Substitutions in a nanobody directed at orotidine 5'-phosphate decarboxylase

The target was a gammaproteobacterial orotidine 5'-phosphate decarboxylase, an enzyme of pyrimidine biosynthesis. Its sequence, possibly only part of the protein, was: MKTKKVHSILHNVIDPSSCRLKIGKEMFTRFGPQFVTQLQQQGFDIFLDLKFHDIPNTVARAVAAAADLGVWMVNVHASGGSRMMRAAKESLSSFGKEAPLLTAVTVLTSMDQSDLH

The binder was a nanobody (VHH) with the starting sequence: QVQLVESGGGLVQAGGSLRLSCAVSGRTDSTSPMGWFRQAPGKEREFVAGIRGRVGISYVADSAKGRFTISRDNAKNSVYLQMDSLKPEDTALYYCAALSSRVPLAGFGPSSAAYWGQGTQVTVSS

The site on the target comprised helix residues Pro16, Ser17, Gln40 to Gln42, Asp68, Leu69, Ser94 and Phe95, strand residue Arg20, and loop residues Met1, Gly43, Asp45, Gly70 and Gly96 to Glu98. Numbering is sequential along each chain and follows no antibody scheme.

All structures and binding effects described here were inferred by computation, not observed experimentally. At each step, a script made substitutions in the best design so far, called the template.

Step 1 introduced p.Met34Val in the binder's first complementarity-determining region (CDR1), and computed binding went down. Neither the starting design nor the variant could be placed reliably on the target, so contacts offered no explanation. Met34 was kept.

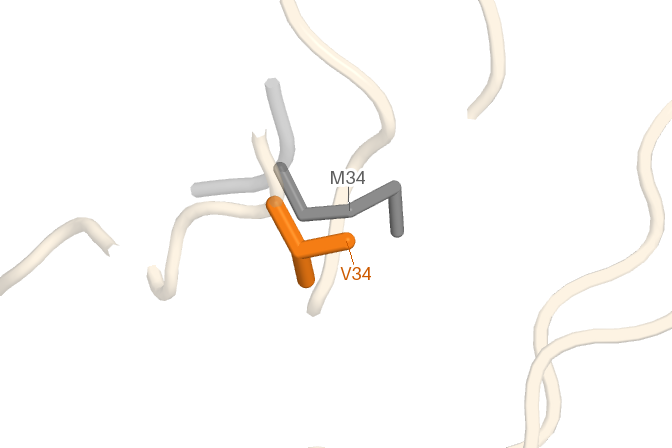
The p.Met34Val substitution, with the old side chain gray and the new one orange; target residues, blue in close-ups, are too distant to appear here. Throughout, dashed lines are the polar contacts of just the one model drawn; the text goes by what most predictions agree on, which may be fewer bonds.

In step 2, the CDR2 variant p.Gly53Arg was predicted to bind better and became the template. A credible pose emerged, with the backbone of Arg53 hydrogen-bonded to target Glu98. Because this bond did not involve the side chain, it gave no evidence that the positive charge was responsible.

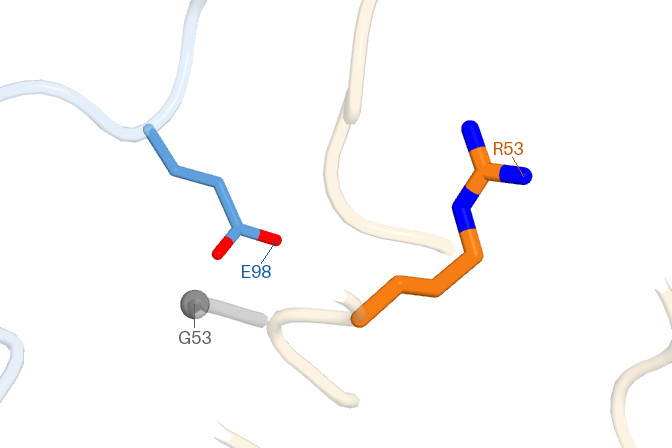
The p.Gly53Arg substitution and target Glu98, with the earlier binder superposed on the new pose.

Step 3 combined p.Thr31Gly/p.Pro33Asn/p.Val55Tyr across CDR1 and CDR2. Computed binding fell sharply, and the set was discarded. Binder Thr31 had hydrogen-bonded to the target backbone at Phe95 and Lys97 and rested against Glu98, which Pro33 grazed. Binder Val55 had lain against target Gly70 and bonded through its backbone to Glu98. The variant had no dependable pose. Loss of the threonine hydroxyl, a looser loop or crowding by tyrosine could each have contributed.

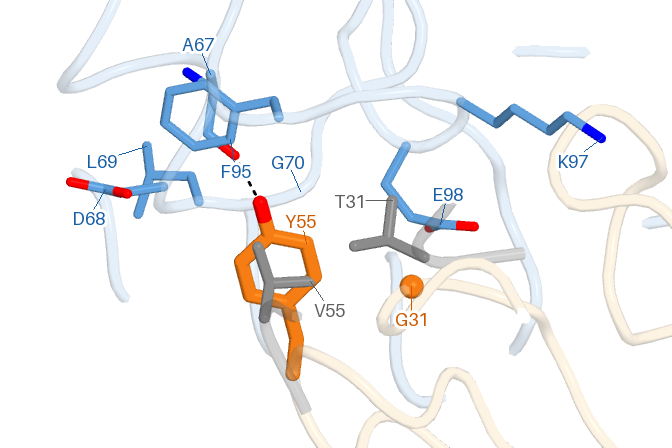
The p.Val55Tyr and p.Thr31Gly substitutions, with target Ala67 to Gly70, Phe95, Lys97 and Glu98.

With p.Ser32Arg in CDR1, the design of step 4 was predicted to bind worse and was set aside. Serine had brushed target Lys97 and Glu98, whereas arginine left the binder's placement uncertain. A long cationic side chain may have been awkward beside the lysine, despite the neighbouring glutamate.

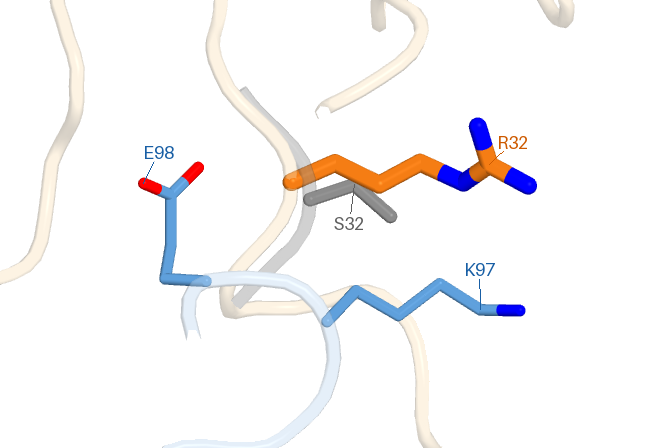
The p.Ser32Arg substitution, with target Lys97 and Glu98.

Step 5 made p.Pro104Trp in CDR3, and computed binding dropped steeply. Proline had sat against target Asp45, but no convincing complex was obtained with tryptophan. The indole may have been too large, or the loop may have needed proline's rigidity. Pro104 stayed.

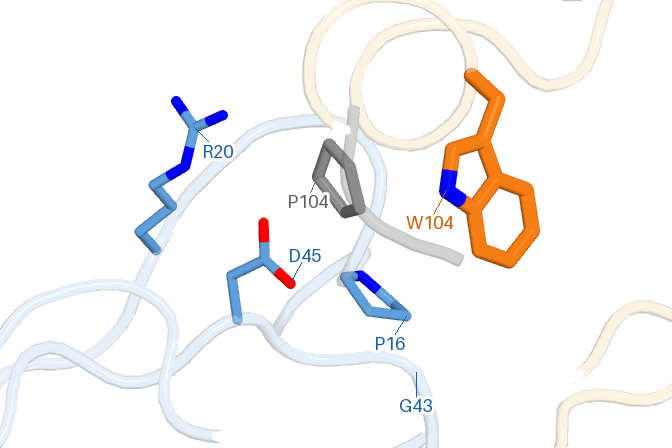
The p.Pro104Trp variant superposed on the earlier pose, with target Pro16, Arg20, Gly43 and Asp45.

In step 6, p.Ser58Thr/p.Leu105Thr/p.Gly107Lys raised computed binding, and all three were carried forward. In CDR3, Leu105 had only skimmed target Gly43, whereas Thr105 hydrogen-bonded to target Asp45 through its backbone and its hydroxyl, a natural partner for a carboxylate. Lys107 lay along target Met1 and Ser17, where glycine had scarcely reached Ser17. In CDR2, position 58 remained peripheral, brushing target Gln40 now as well as Gln41.

The wider interface also shifted. Binder Arg52 moved its salt bridge from target Asp45 to Glu98, while binder Ser101 and Arg102 gained hydrogen bonds to target Glu98 and the Lys97 backbone, respectively. Binder Arg53 and Arg54 lost their backbone bonds to Glu98. The gain could not be assigned to any one substitution.

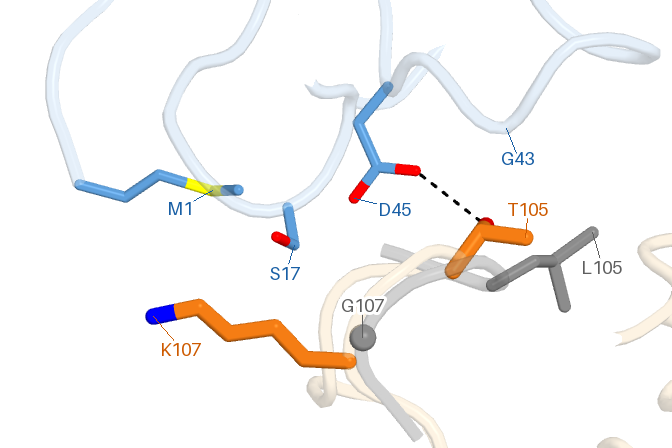
The p.Leu105Thr and p.Gly107Lys substitutions, with target Met1, Ser17, Gly43 and Asp45.

Step 7, p.Arg53Gly, restored the original CDR2 residue. This design was predicted to bind better and replaced the template. Arg53 had by then no stable partner, and glycine only grazed target Glu98. However, binder Arg54 gained a salt bridge to target Asp68, as binder Val55 and Ile57 left target Gly70. Glycine's flexibility may have let the loop settle into the rearranged interface, suggesting that the preference at position 53 depended on its surroundings.

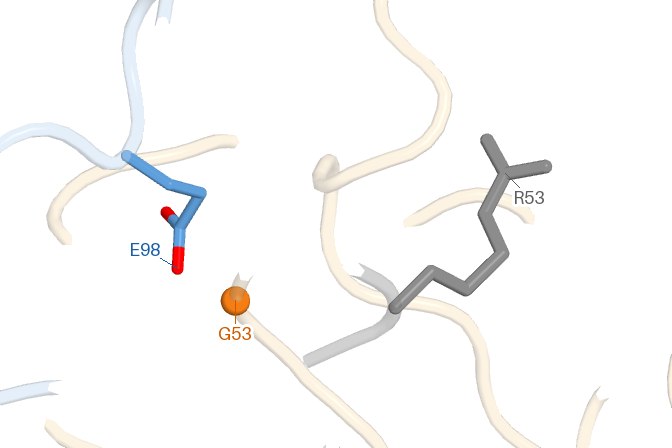
The p.Arg53Gly substitution and target Glu98, with the earlier binder superposed on the new pose.

After p.Ser111Glu in step 8, computed binding was essentially unchanged, and the template stood. Neither residue at this CDR3 position made lasting contact with the target, which probably explains why the added charge was tolerated.

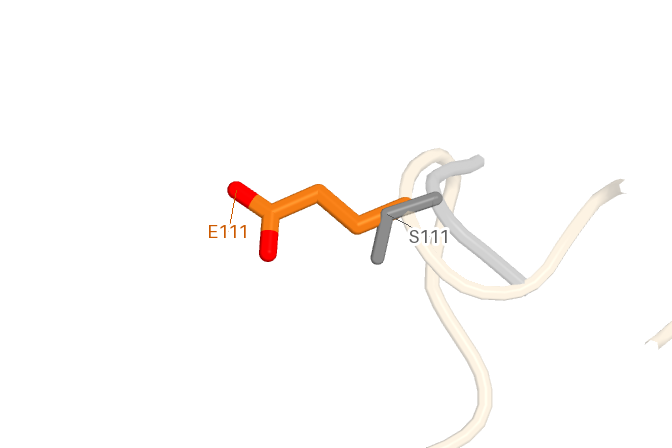
The p.Ser111Glu substitution, with no target residue near enough to draw.

The step 9 variant, p.Gly53Tyr in CDR2, was predicted to bind far worse and was dropped. In place of glycine's light touch, the tyrosine backbone hydrogen-bonded to target Glu98, and binder Val55 settled against target Leu69 and Gly70. Yet binder Arg54 lost its salt bridge to target Asp68, Asp29 its bond to the target's Lys97 backbone, and Thr31 its contact with Glu98. The Asp68 bridge was thus absent with either arginine or tyrosine at position 53, suggesting that a large residue there held the loop differently.

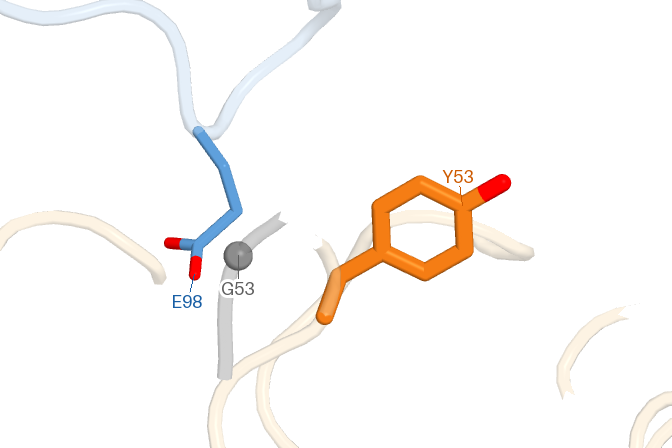
The p.Gly53Tyr substitution, with target Glu98.

Step 10 made p.Arg54Ile in the same loop, and computed binding went down greatly. Isoleucine preserved the contact with target Phe95 but could form neither the salt bridge to Asp68 nor the hydrogen bond to Ser94. Nonpolar contact alone apparently could not replace the guanidinium group, and Arg54 was retained.

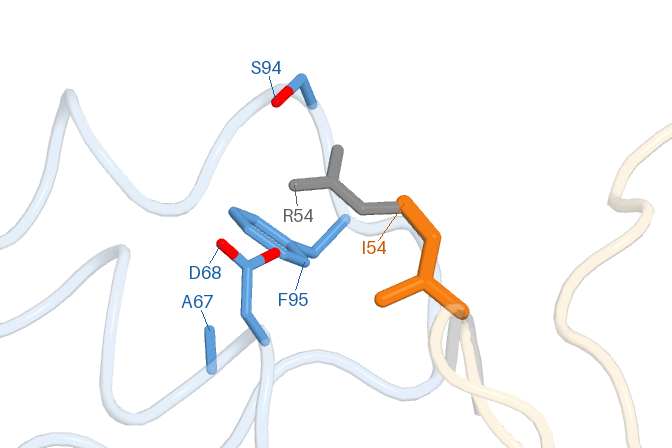
The p.Arg54Ile substitution, with target Ala67, Asp68, Ser94 and Phe95.

In step 11, the CDR2 variant p.Thr58Gln was predicted to bind about as well as the template and was not adopted. Threonine had lightly touched target Gln40 and Gln41, and glutamine grazed only Gln41, consistent with a tolerant position at the rim.

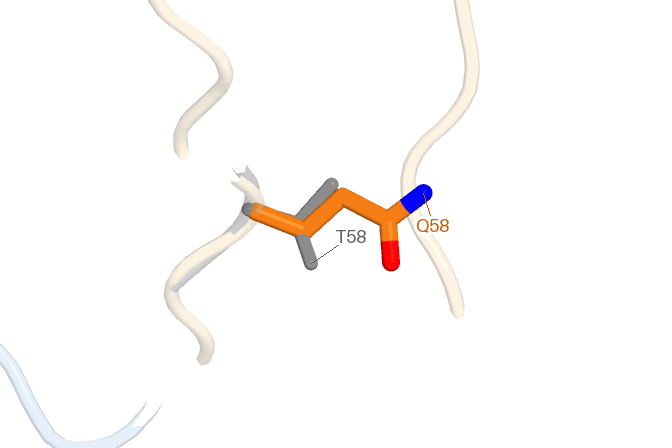
The p.Thr58Gln substitution, with no target residue near enough to draw.

Step 12 joined p.Tyr59Leu/p.Arg102Gln/p.Lys107Leu across CDR2 and CDR3. Computed binding fell markedly, so the template was kept. Tyr59 had rested on target Gln42 and Gly43, whereas leucine merely skimmed Gln41 to Gly43. Arg102 had hydrogen-bonded to the target backbone at Lys97 and Ala99, but glutamine found no stable partner. Leu107 kept target Ser17 and lost Met1. Elsewhere, binder Ile57 regained target Gly70, while binder Asp29 and Ala106 lost target Lys97 and Gly43, respectively. The cost of each substitution could not be separated.

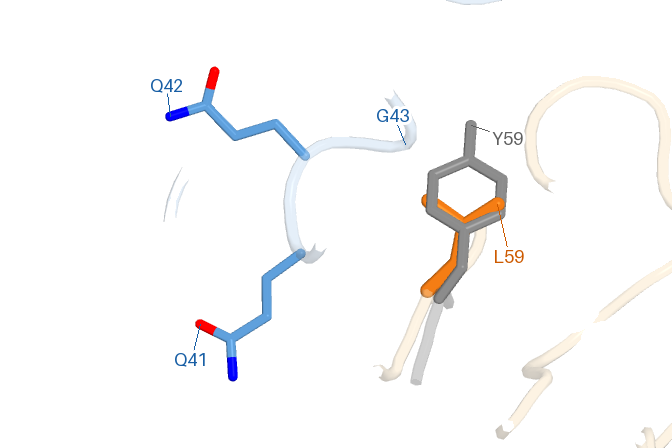
The p.Tyr59Leu substitution, with target Gln41, Gln42 and Gly43.

Carrying p.Asp29Tyr/p.Ile57Gln/p.Tyr59Leu in CDR1 and CDR2, the step 13 design was predicted to bind much worse and was not retained. Binder Asp29 had bonded to the target's Lys97 backbone, Ile57 had leaned on target Gln40, and Tyr59 had covered target Gln42 and Gly43. The variant could not be positioned with confidence. A flat ring may suit the exposed backbone around a glycine, but p.Tyr59Leu was never tested alone.

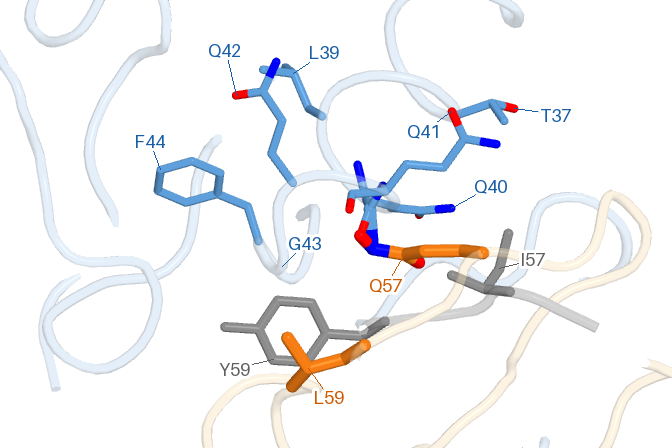
The p.Ile57Gln and p.Tyr59Leu substitutions, with target Thr37 and Leu39 to Phe44.

Step 14 placed p.Thr105Lys in CDR3, and computed binding decreased sharply. Although opposite in charge to target Asp45, lysine only brushed it and Gly43, and threonine's hydrogen bonds disappeared. Binder Arg52 gained a bond to the target's Gly70 backbone, and binder Arg54 and Val55 made new contacts with target Asp68. Meanwhile, binder Tyr59, Arg102 and Pro104 lost their interactions with target Gln42, Lys97 and Met1, respectively. Lysine was perhaps too long to engage the aspartate as threonine had, and Thr105 was kept.

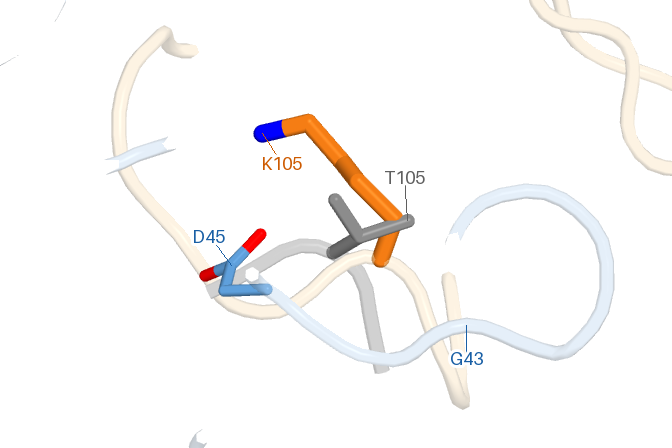
The p.Thr105Lys substitution, with target Gly43 and Asp45.

At step 15, p.Thr105Val gave a design predicted to bind far worse, leaving the template unchanged. Valine resembles threonine in size and branching but has a methyl in place of the hydroxyl, and with it no reliable pose remained. Together with the lysine result, this suggested that a short hydrogen-bond donor was needed opposite target Asp45.

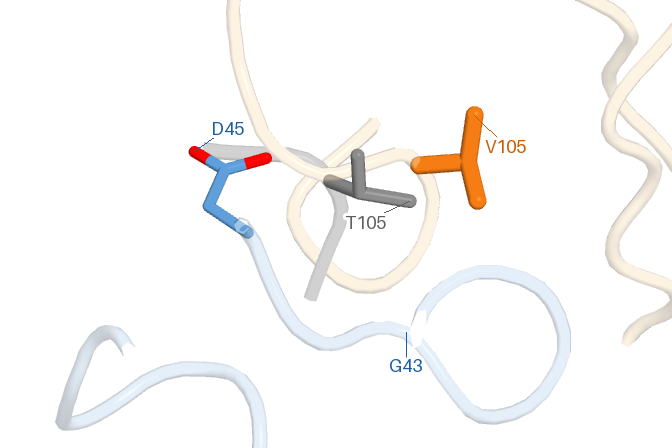
The p.Thr105Val substitution, with target Gly43 and Asp45.

Step 16 altered all three CDRs with p.Pro33Lys/p.Arg54Tyr/p.Lys107Glu. Computed binding went down steeply, and the set was rejected. Binder Pro33 had sat against target Glu98, Arg54 had engaged target Asp68, Ser94 and Phe95, and Lys107 had lain on target Met1 and Ser17. The variant's placement was uncertain. Losing Arg54 plausibly contributed, given step 10, but the effects of the other substitutions were unresolved.

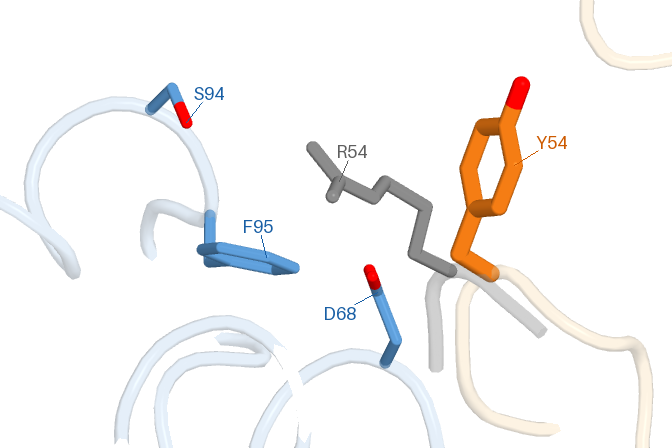
The p.Arg54Tyr substitution, with target Asp68, Ser94 and Phe95.

In step 17, p.Ser32Thr/p.Met34Val was introduced in CDR1. Computed binding went up, and the pair was adopted. Whereas serine had only grazed target Lys97 and Glu98, Thr32 fitted against Lys97, its extra methyl perhaps filling a space unsuited to arginine. Position 34 had no persistent target contact before or after. Valine there had lowered computed binding in step 1, but in a different background, so neither substitution could be credited alone.

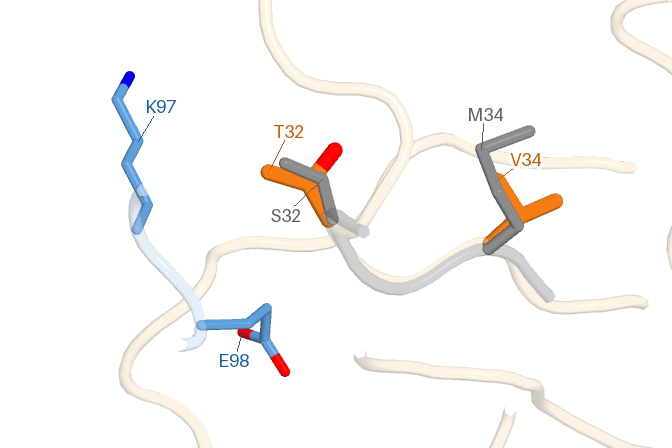
The p.Ser32Thr/p.Met34Val substitutions, with target Lys97 and Glu98.

This design was the best overall. It differed from the start by p.Ser32Thr/p.Met34Val/p.Ser58Thr/p.Leu105Thr/p.Gly107Lys, had a confidently modelled interface, and was predicted to bind far better. Its sequence was: QVQLVESGGGLVQAGGSLRLSCAVSGRTDSTTPVGWFRQAPGKEREFVAGIRGRVGITYVADSAKGRFTISRDNAKNSVYLQMDSLKPEDTALYYCAALSSRVPTAKFGPSSAAYWGQGTQVTVSS

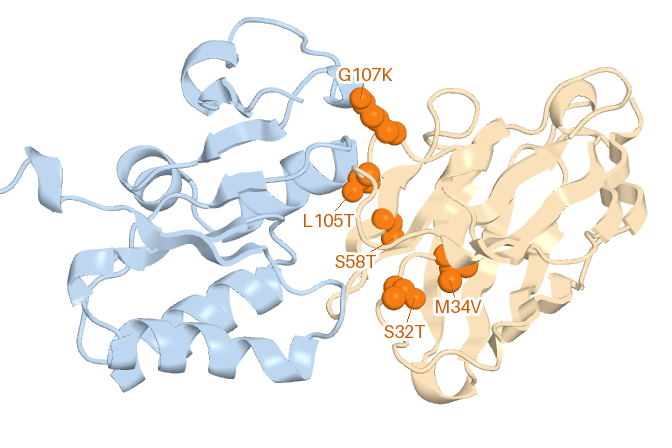
The whole final complex, with the target pale blue, the binder pale orange and side chains that differ from the start as orange spheres.

Overall, the predictions favored a binder with well-fitted polar partners for the target's acidic residues. The clearest evidence was for the short hydroxyl side chain of Thr105 at target Asp45, and for Arg54, which bridged to target Asp68 while engaging Ser94 and Phe95. Binder Arg52, never itself varied, paired with target Glu98. Around these, the compact CDR1 residues Asp29, Thr31, Thr32 and Pro33 held the target loop at Lys97 and Glu98. The binder's aliphatic Ile57 and aromatic Tyr59 covered target Gln40, Gln42 and Gly43, while its Pro104, Ala106 and Lys107 met the patch formed by target Met1, Pro16, Ser17 and Gly43. Support for most of these surrounding positions came only from modelled contacts or combined substitutions.

The predictions disfavored valine or lysine at binder position 105, isoleucine at 54, and bulky replacements at 32 and 104. Glycine was preferred at 53 once the interface had rearranged, while positions 58 and 111 tolerated the polar substitutions tried. A complementary charge alone was not enough, and appeared to help only where the side chain also fitted its partner.